Side-chain substitutions in an antibody Fv directed at a YugN-like protein

The target, a YugN-like family protein from Bacillaceae (possibly one domain of it), has the sequence: MKFKENKLEGVIIEFQVLEEIMNESGFDYQFDYERVTFDYKMIDEVKNDTYYFRIPAHVEQGEIPKAGSTVRMMVPYVGKHYYPHGIEYDEEFPTRVLDKCAQKLNLVQGKIEAEKQD

The starting antibody Fv has the sequence: VH: QVQLVQSGAEVKKPGSSVKVSCKASGGIISSLAISWVRQAPGQGLEWMGWIIPFYDKTNYAQKFQGRVIITADESSNTAYMELNSLKSEDTAVYYCAKQARGYRGSGSPRSPTRMYIWGQGTMVTVSS VL: DIVLTQTPLSLPVSLGDQASISCRSSQSLLGSNGYSRLHWYLQKPGQSPKLLIYKVPFQFSGVPDRFSGSGSGTDFTLKISRVEAEDLGVYFCSQDTQNPPTTFGAGTKLELK

Predicted starting complex, target first:
């Protein structure tokens, strides 16, 4: 499921600034070519379900993770992990999962906006 | 995670200089913004200046302009603060701290902000 | 330079009390993005300062939820919902709006009655 209503998409930010914000917000990240995806893992221990809230970004300038590199933020999304088959994105998600994603999205958006300097 | 370890305590005479080191681990010094802050015994905190080694940029508090030199050495992964023409009122604990950085849409240099990783402090005593 | 005035300078408490510390700025700390560059630190005896709240109201990682920051522009408050022994020490507000310079409040000592 994509979070099309967001304040992240199109933001250009230095990777090291973003990495610190996302790490402080409880996200890990993975590189894939010229893309970085920040992951927030959510586990429903009652149902034994695993979900990932994901915030992707694409290299804008330089080489990640090197100093001075920048990325362009992309549309956030959430998926459910179906081991070993992978992650499914195109389904209905529990209200608790969507509320947590919205909470994290709001937090990250606020932190990123707060770090912007004229 | 980045850690900052400072050099040991020093006793100096008035008119001399001190150079305090701040070695980074868990990160590369050129990727950081490092601030120096001092605290006289029983007193508050006083900002001295910062360095962003990647951009080769420094800024100093007006009070210390001309007396303080902040540098970084990539080969030793260490930042330094040198304070010259020491006086008894320079007796303090000297801290280095990693600052957060802001961003701009143009990639221009960004001013550092809050200090969120601190060294353990270095006591410098200037005795007359 | 921007002057930060903290009140009170000393705050005696019992464990379990709610505590409230004020920081007032001589100039607005509000940026064009709607956030104020006001931060809160705790310095425990014999330790380096530790960041608690940055660019009010953001809580720094690992800081207990009993700490909260509020305010905008010139008037700011740090609240501790239920004081614990580990919370004792000196609290500083700080700003970096002009940057340079960064300035600090004089501190508020949180101590047992």
């Amino acid at each position: 499921m994509k979070f099309k209503e967001n304040k992240l998409e199109g933001v250009i930010i230095e990777f090291q600034v973003l990495e610190e914000i996302m790490n402080e917000s409880g996200f890990d990240y993975q590189f894939d070519y010229e893309r970085v995806t920040f992951d927030y893992k959510m586990i429903d221990e009652v149902k034994n379900d695993t979900y990932y809230f994901r915030i992707p970004a694409h290299v804008e300038q330089g080489e990640i993770p090197k100093a001075g590199s920048t990325v362009r933020m992309m549309v956030p999304y959430v998926g459910k992990h179906y081991y070993p088959h992978g992650i499914e994105y195109d389904e209905e998600f529990p209200t608790r999962v969507l509320d947590k994603c919205a909470q994290k999205l709001n937090l990250v958006q606020g932190k990123i906006e707060a770090e912007k300097q004229d | 995670q980045v850690q900052l370890v400072q050099s040991g305590a020093e006793v100096k005479k008035p008119g001399s200089s001190v150079k305090v080191s701040c070695k980074a681990s868990g990160g590369i010094i050129s990727s950081l913004a490092i601030s120096w802050v001092r605290q006289a015994p029983g007193q508050g905190l006083e900002w001295m200046g910062w360095i962003i080694p990647f951009y080769d940029k420094t800024n100093y508090a007006q009070k210390f302009q001309g007396r303080v030199i902040i540098t970084a050495d990539e080969s030793s992964n260490t930042a330094y603060m040198e304070l010259n023409s020491l006086k008894s009122e320079d007796t303090a604990v000297y801290y280095c701290a990693k600052q957060a950085r802001g961003y701009r849409g143009s990639g221009s240099p960004r001013s550092p902000t809050r200090m969120y990783i601190w060294g353990q402090g270095t006591m410098v005593t200037v005795s007359s | 330079d921007i002057v930060l005035t903290q009140t009170p300078l000393s705050l005696p408490v019992s464990l379990g009390d709610q505590a409230s510390i004020s920081c007032r700025s001589s100039q607005s700390l509000l940026g064009s993005n709607g956030y104020s560059r006001l931060h809160w630190y705790l310095q425990k005896p014999g330790q380096s300062p530790k960041l608690l709240i940055y660019k009010v109201p953001f809580q720094f990682s690992g800081v207990p939820d009993r700490f909260s920051g509020s305010g905008s522009g010139t008037d700011f408050t740090l609240k501790i919902s239920r004081v614990e022994a580990e919370d004792l020490g000196v609290y500083f507000c700080s700003q970096d709006t002009q940057n340079p310079p960064t300035t600090f409040g004089a501190g508020t000592k949180l101590e047992l009655k």

Heavy- and light-chain residues carry the prefixes H: and L:, target residues carry none, and numbering runs sequentially along each chain. Nothing here is measured in the laboratory: all structures and outcomes are computed predictions.

The site comprises a strand (V11 to E14), helical residues Q16, V17, E20 and E24, a helical stretch from L107 to E115, the tail K116 to D118, and loop residues A67 and G68. It is rich in glutamate. In the starting model, CDR-H3 forms salt bridges from H:K98 to E20, H:R101 to E14 and H:R114 to E115, while H:Y103 lies against V11, I13 and I112. The light chain covers G110 to A114 and reaches E24. Each variant is compared with its parent, the best design so far.

1. The first variant combines H:Q99N with L:Y54W. H:Q99 has no persistent target contact, whereas the framework residue L:Y54 rests against E24 and hydrogen-bonds to E24 and K111. The predicted grip on the target neither tightens nor loosens, and the parent is retained. The tryptophan keeps the bond to E24, loses that to K111, and packs against E24, K111 and E115; H:N99 stays clear of the target. Broader packing may offset the lost bond, although neither substitution is tested alone.

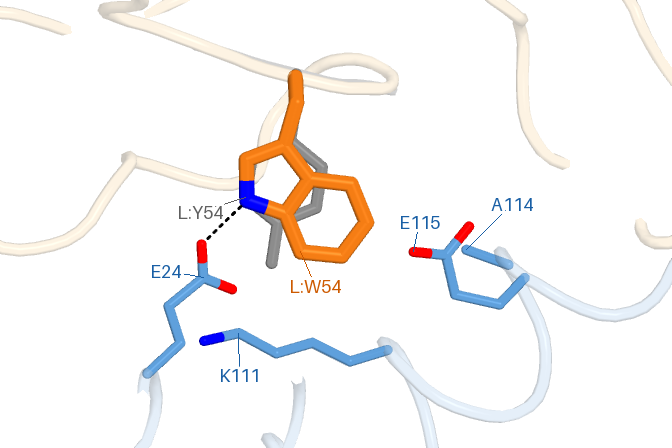
L:Y54W beside E24, K111, A114 and E115, with the old side chain gray, the new one orange and target residues blue. Here and below, any dashes link polar atoms that lie close in one sampled model; the text follows the consensus of the predictions, so the two can differ.

2. L:Y54W is next paired with H:R110Y, which replaces a CDR-H3 arginine that only grazes E14 and Q117. This variant is expected to gain affinity and becomes the parent. H:Y110 merely brushes Q117, and L:W54 makes the same contacts as before. Elsewhere, H:Y103 gains packing on V17, while H:F54 loses G68, H:Y55 its bond to E14, and H:R104 its packing on D118. The indole plausibly suits the aliphatic stems of glutamate and lysine, but the preceding result prevents crediting it alone.

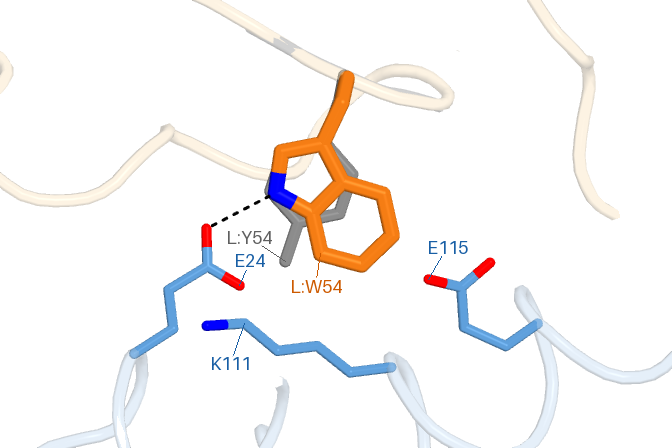
L:Y54W with target residues E24, K111 and E115.

3. H:S111R alters a CDR-H3 serine whose backbone hydrogen-bonds to Q117. In this parent the substitution seems unfavorable to predicted binding, and it is set aside. The backbone bond persists and H:F54 regains G68, so the contacts do not explain the decline. The added positive charge finds no salt-bridge partner, despite the acidic site.

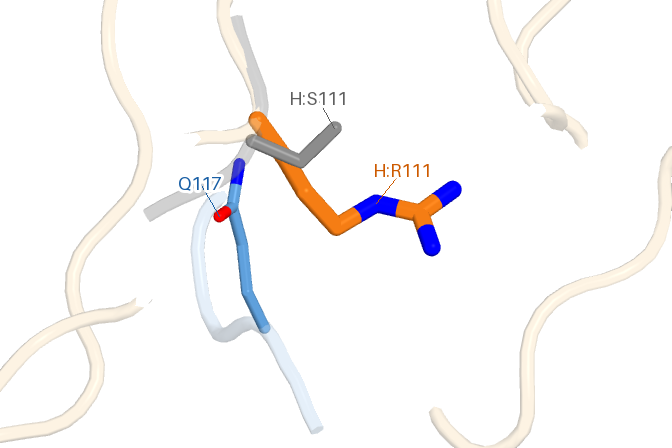
H:S111R with target residue Q117.

4. H:G102A, H:Y103S, H:R104S and H:T113V are introduced together in CDR-H3. H:Y103 packs against I13, V17, I112, E115 and K116, hydrogen-bonds to the I112 backbone, and pairs its own backbone with those of E115 and Q117. H:R104 rests on Q117, while H:G102 and H:T113 touch the target only lightly. Modelled binding is far weaker than the parent's, and the variant is discarded. No reliable pose emerges. Removing the ring from its hydrophobic surroundings is a likely cause, but the other substitutions may contribute.

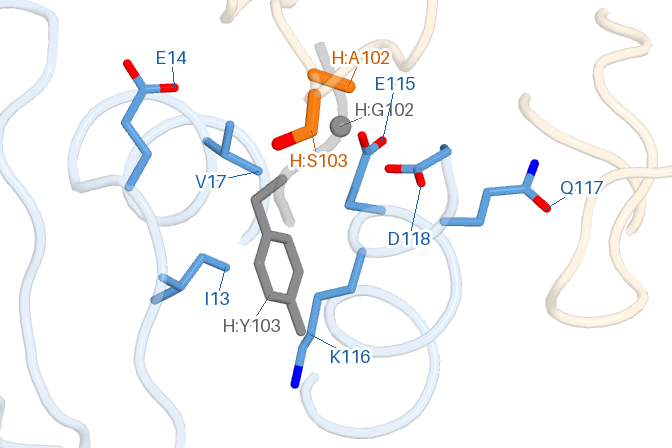
H:Y103S and H:G102A with nearby target residues, including I13, V17, E115 and Q117.

5. This variant carries H:Y103P, H:G105T, L:Y35I and the reversion L:W54Y. Besides the contacts of H:Y103 and L:W54, it involves L:Y35 of CDR-L1, which covers G110, E113 and A114; H:G105 has no lasting contact. The variant loses much of its predicted affinity and is not kept. Its placement is too uncertain to assign contacts. Proline lacks both the aromatic ring and the amide hydrogen used in backbone pairing, and isoleucine may cover the helix poorly, but these effects cannot be separated.

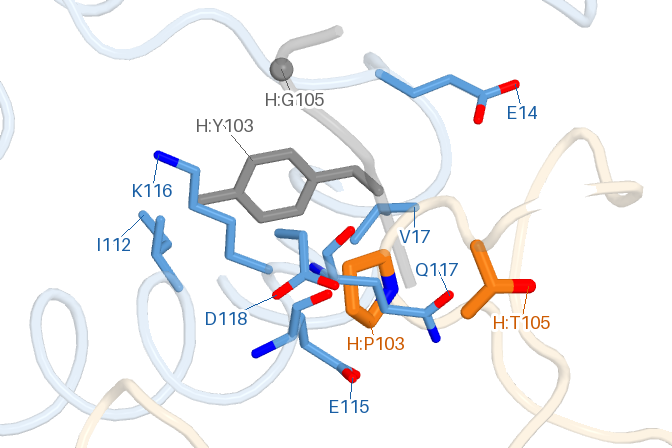
H:Y103P and H:G105T laid onto the parent's pose, near V17, I112, E115 and Q117.

6. L:F60S replaces a CDR-L2 phenylalanine that, in the current parent, makes only glancing contact with E24. The modelled grip tightens, and the substitution is carried forward. Serine is equally marginal to E24, so no new contact accounts for the gain. A small polar residue may simply suit this acidic edge better than a large hydrophobic one.

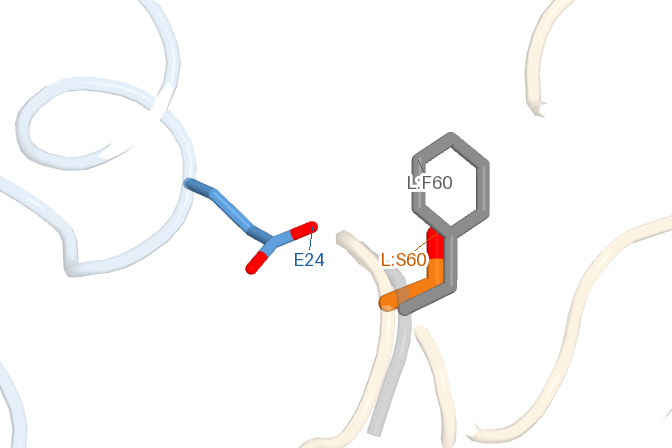
L:F60S with target residue E24.

7. H:Y103L, H:Y110F, L:W54Y and L:S60Q follow as a group. H:Y103 and L:W54 pack extensively, whereas H:Y110 and L:S60 just reach Q117 and E24, respectively. The variant is expected to lose a great deal of affinity, and the parent stands. No dependable complex is obtained. Leucine preserves hydrophobicity at H:103 but offers neither a flat ring nor a hydroxyl, which suggests, without isolating the effect, that hydrophobicity is not enough.

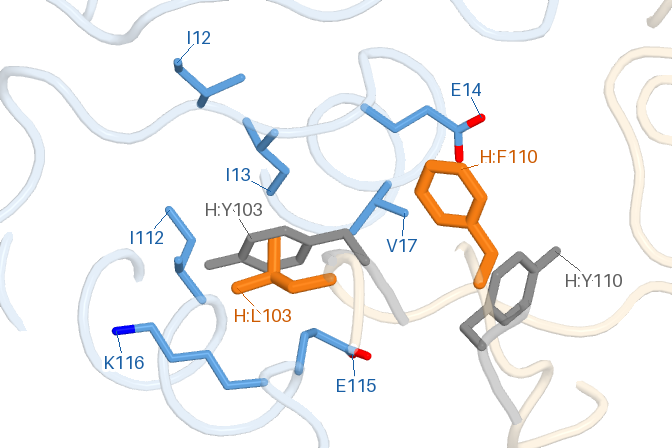
H:Y103L and H:Y110F with nearby target residues, including I13, V17, I112 and E115.

8. L:Q98L changes a CDR-L3 glutamine that has no consistent contact with the target. It appears inconsequential for predicted binding and is not adopted here. The leucine also stays out of reach, which probably explains the indifference.

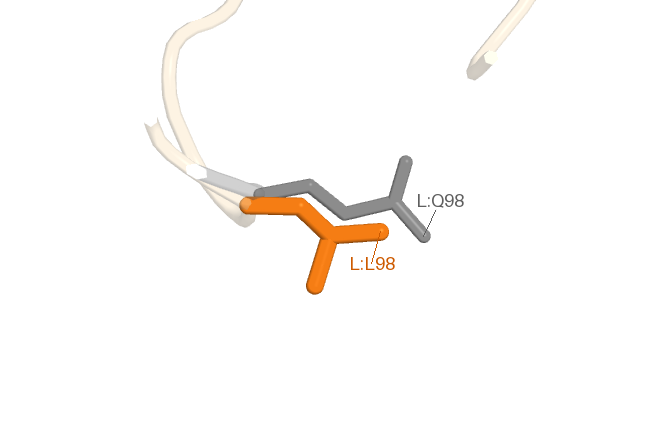
L:Q98L, with no target residue close enough to be drawn.

9. L:K55M replaces a CDR-L2 lysine that packs on A114, hydrogen-bonds to its backbone and forms a salt bridge with E115. Computed binding is on par with that of the parent, which is retained. Methionine preserves only the packing on A114. The lysine's polar contacts thus seem to yield little net benefit, perhaps because they barely repay the cost of shedding water, or because H:R114 also pairs with E115.

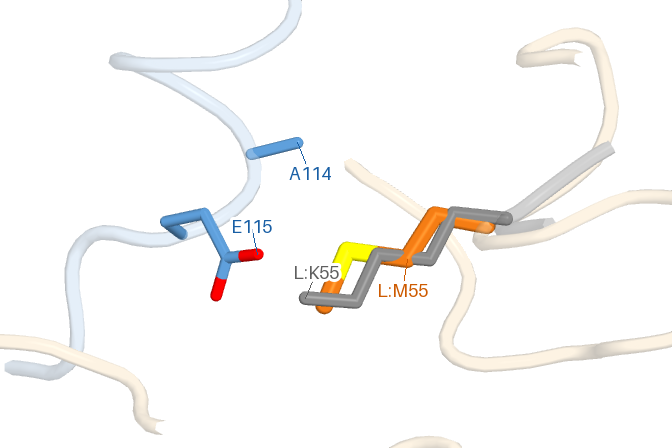
L:K55M with target residues A114 and E115.

10. H:G102D, H:Y103T, H:R104P and H:R114S are combined. They affect the glycine skirting V17, E115 and Q117, the tyrosine beside I13 and I112, the arginine on Q117, and the arginine paired with E115. Predicted affinity falls sharply, and the variant is dropped. It has no trustworthy pose. Losing the ring, removing two positive charges, adding an acid near E115 and constraining the loop with proline could each be responsible.

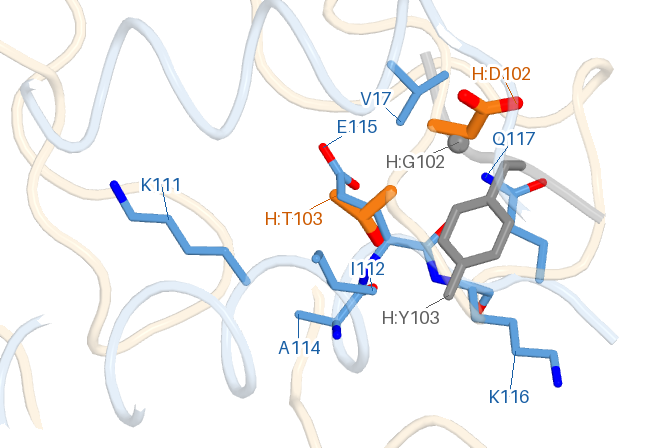
H:Y103T and H:G102D laid onto the parent's pose, near V17, I112, E115 and Q117.

11. H:R101N and H:R114W replace two CDR-H3 arginines. The first pairs with E14 and hydrogen-bonds to Q16, and the second pairs with E115. The predicted grip loosens greatly, so the parent remains. The complex cannot be placed with confidence even though H:Y103 is intact. Neither replacement can form a salt bridge, suggesting that at least one of these charge pairs matters, although tryptophan's bulk may also interfere.

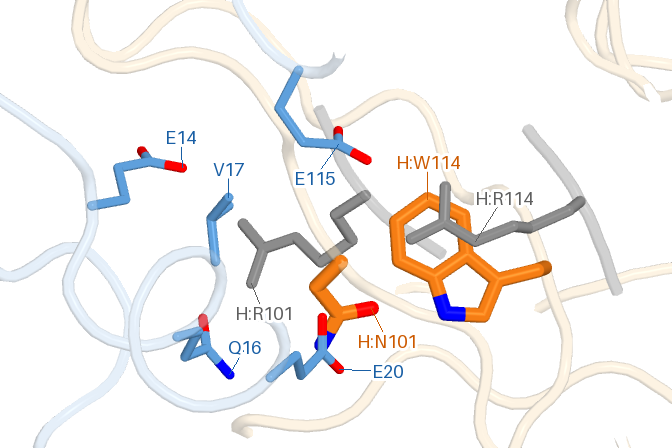
H:R101N and H:R114W with target residues E14, Q16, V17, E20 and E115.

12. L:W54E replaces the tryptophan that hydrogen-bonds to E24 and lies across E24, K111 and E115. The variant is expected to lose affinity by a wide margin and is rejected. The glutamate forfeits those contacts and sits close to the like-charged E24. L:N33 also loses its bond to the A114 backbone, and minor gains by H:R104 and L:K55 do not compensate. Repulsion and lost aromatic packing probably act together.

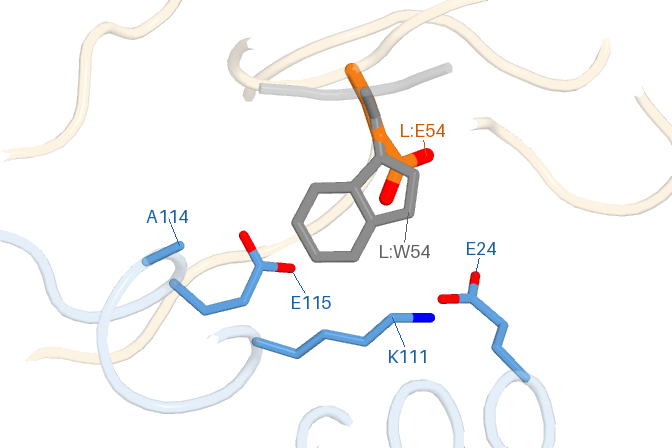
L:W54E with target residues E24, K111, A114 and E115.

13. The reversion H:Y110R is combined with H:S111R, L:Q98L and L:P100G. In the parent, H:Y110 skims Q117 and H:S111 bonds to it through the backbone, while neither CDR-L3 residue makes a stable contact. The combination seems favorable to predicted binding and becomes the parent. H:R110 now packs on Q117 and forms a backbone hydrogen bond to it, H:R111 keeps its backbone bond, and L:L98 also packs on Q117. L:G100 remains out of contact but may let CDR-L3 adjust. Since H:S111R alone is unfavorable and L:Q98L alone is neutral, the fuller enclosure of Q117 may depend on the combination.

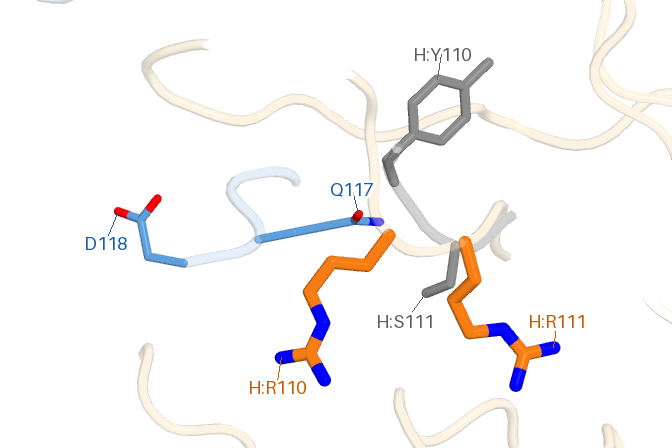
H:Y110R and H:S111R with target residues Q117 and D118.

14. H:Y103W enlarges the ring that packs against I13, V17, I112, E115 and K116. Modelled binding is weaker than the parent's, and tyrosine is kept. Tryptophan retains the packing and hydrogen bonds and additionally reaches V11, so the contacts alone do not explain the loss. The larger ring may fit with some strain.

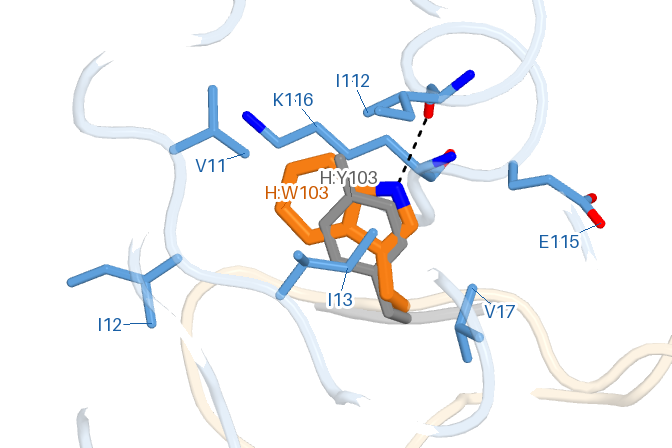
H:Y103W with nearby target residues, including V11, I13, V17 and I112.

The best design overall is variant 13, which has a confidently modelled interface and is predicted to bind far better than the starting Fv. It differs from the start by H:S111R, L:Y54W, L:F60S, L:Q98L and L:P100G, and its sequence is: VH: QVQLVQSGAEVKKPGSSVKVSCKASGGIISSLAISWVRQAPGQGLEWMGWIIPFYDKTNYAQKFQGRVIITADESSNTAYMELNSLKSEDTAVYYCAKQARGYRGSGSPRRPTRMYIWGQGTMVTVSS VL: DIVLTQTPLSLPVSLGDQASISCRSSQSLLGSNGYSRLHWYLQKPGQSPKLLIWKVPFQSSGVPDRFSGSGSGTDFTLKISRVEAEDLGVYFCSQDTLNGPTTFGAGTKLELK

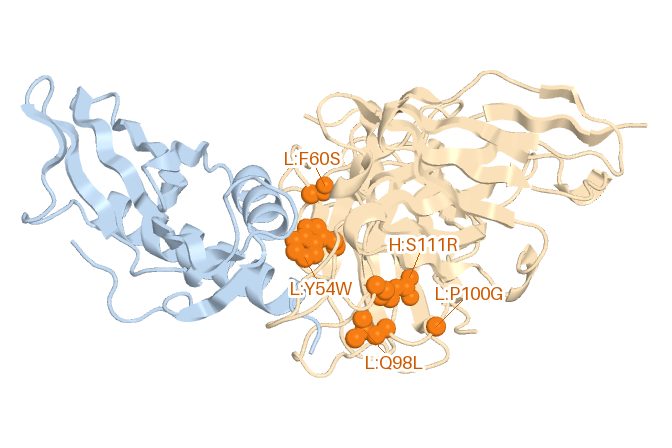
The final complex, with the target pale blue, the binder pale orange and side chains that differ from the start as orange spheres.

The predictions favor an interface built around tyrosine at H:103, set against I13, V17 and I112, with its backbone paired to E115 and Q117. Tryptophan does less well there, and every non-aromatic replacement, always accompanied by other substitutions, fares far worse. Around this anchor, they favor retaining the arginines at H:101 and H:114, opposite E14 and E115, and an aromatic residue at L:54 across E24 and K111. A small polar residue is preferred to phenylalanine at L:60, while L:55 tolerates methionine in place of lysine. Q117 is best surrounded by H:R110, H:R111 and L:L98, which succeed as a set with L:G100. The changes to avoid are an acid at L:54, removal of the H:103 ring or of both glutamate-paired arginines, and bulk or positive charge added on the assumption that more must be better.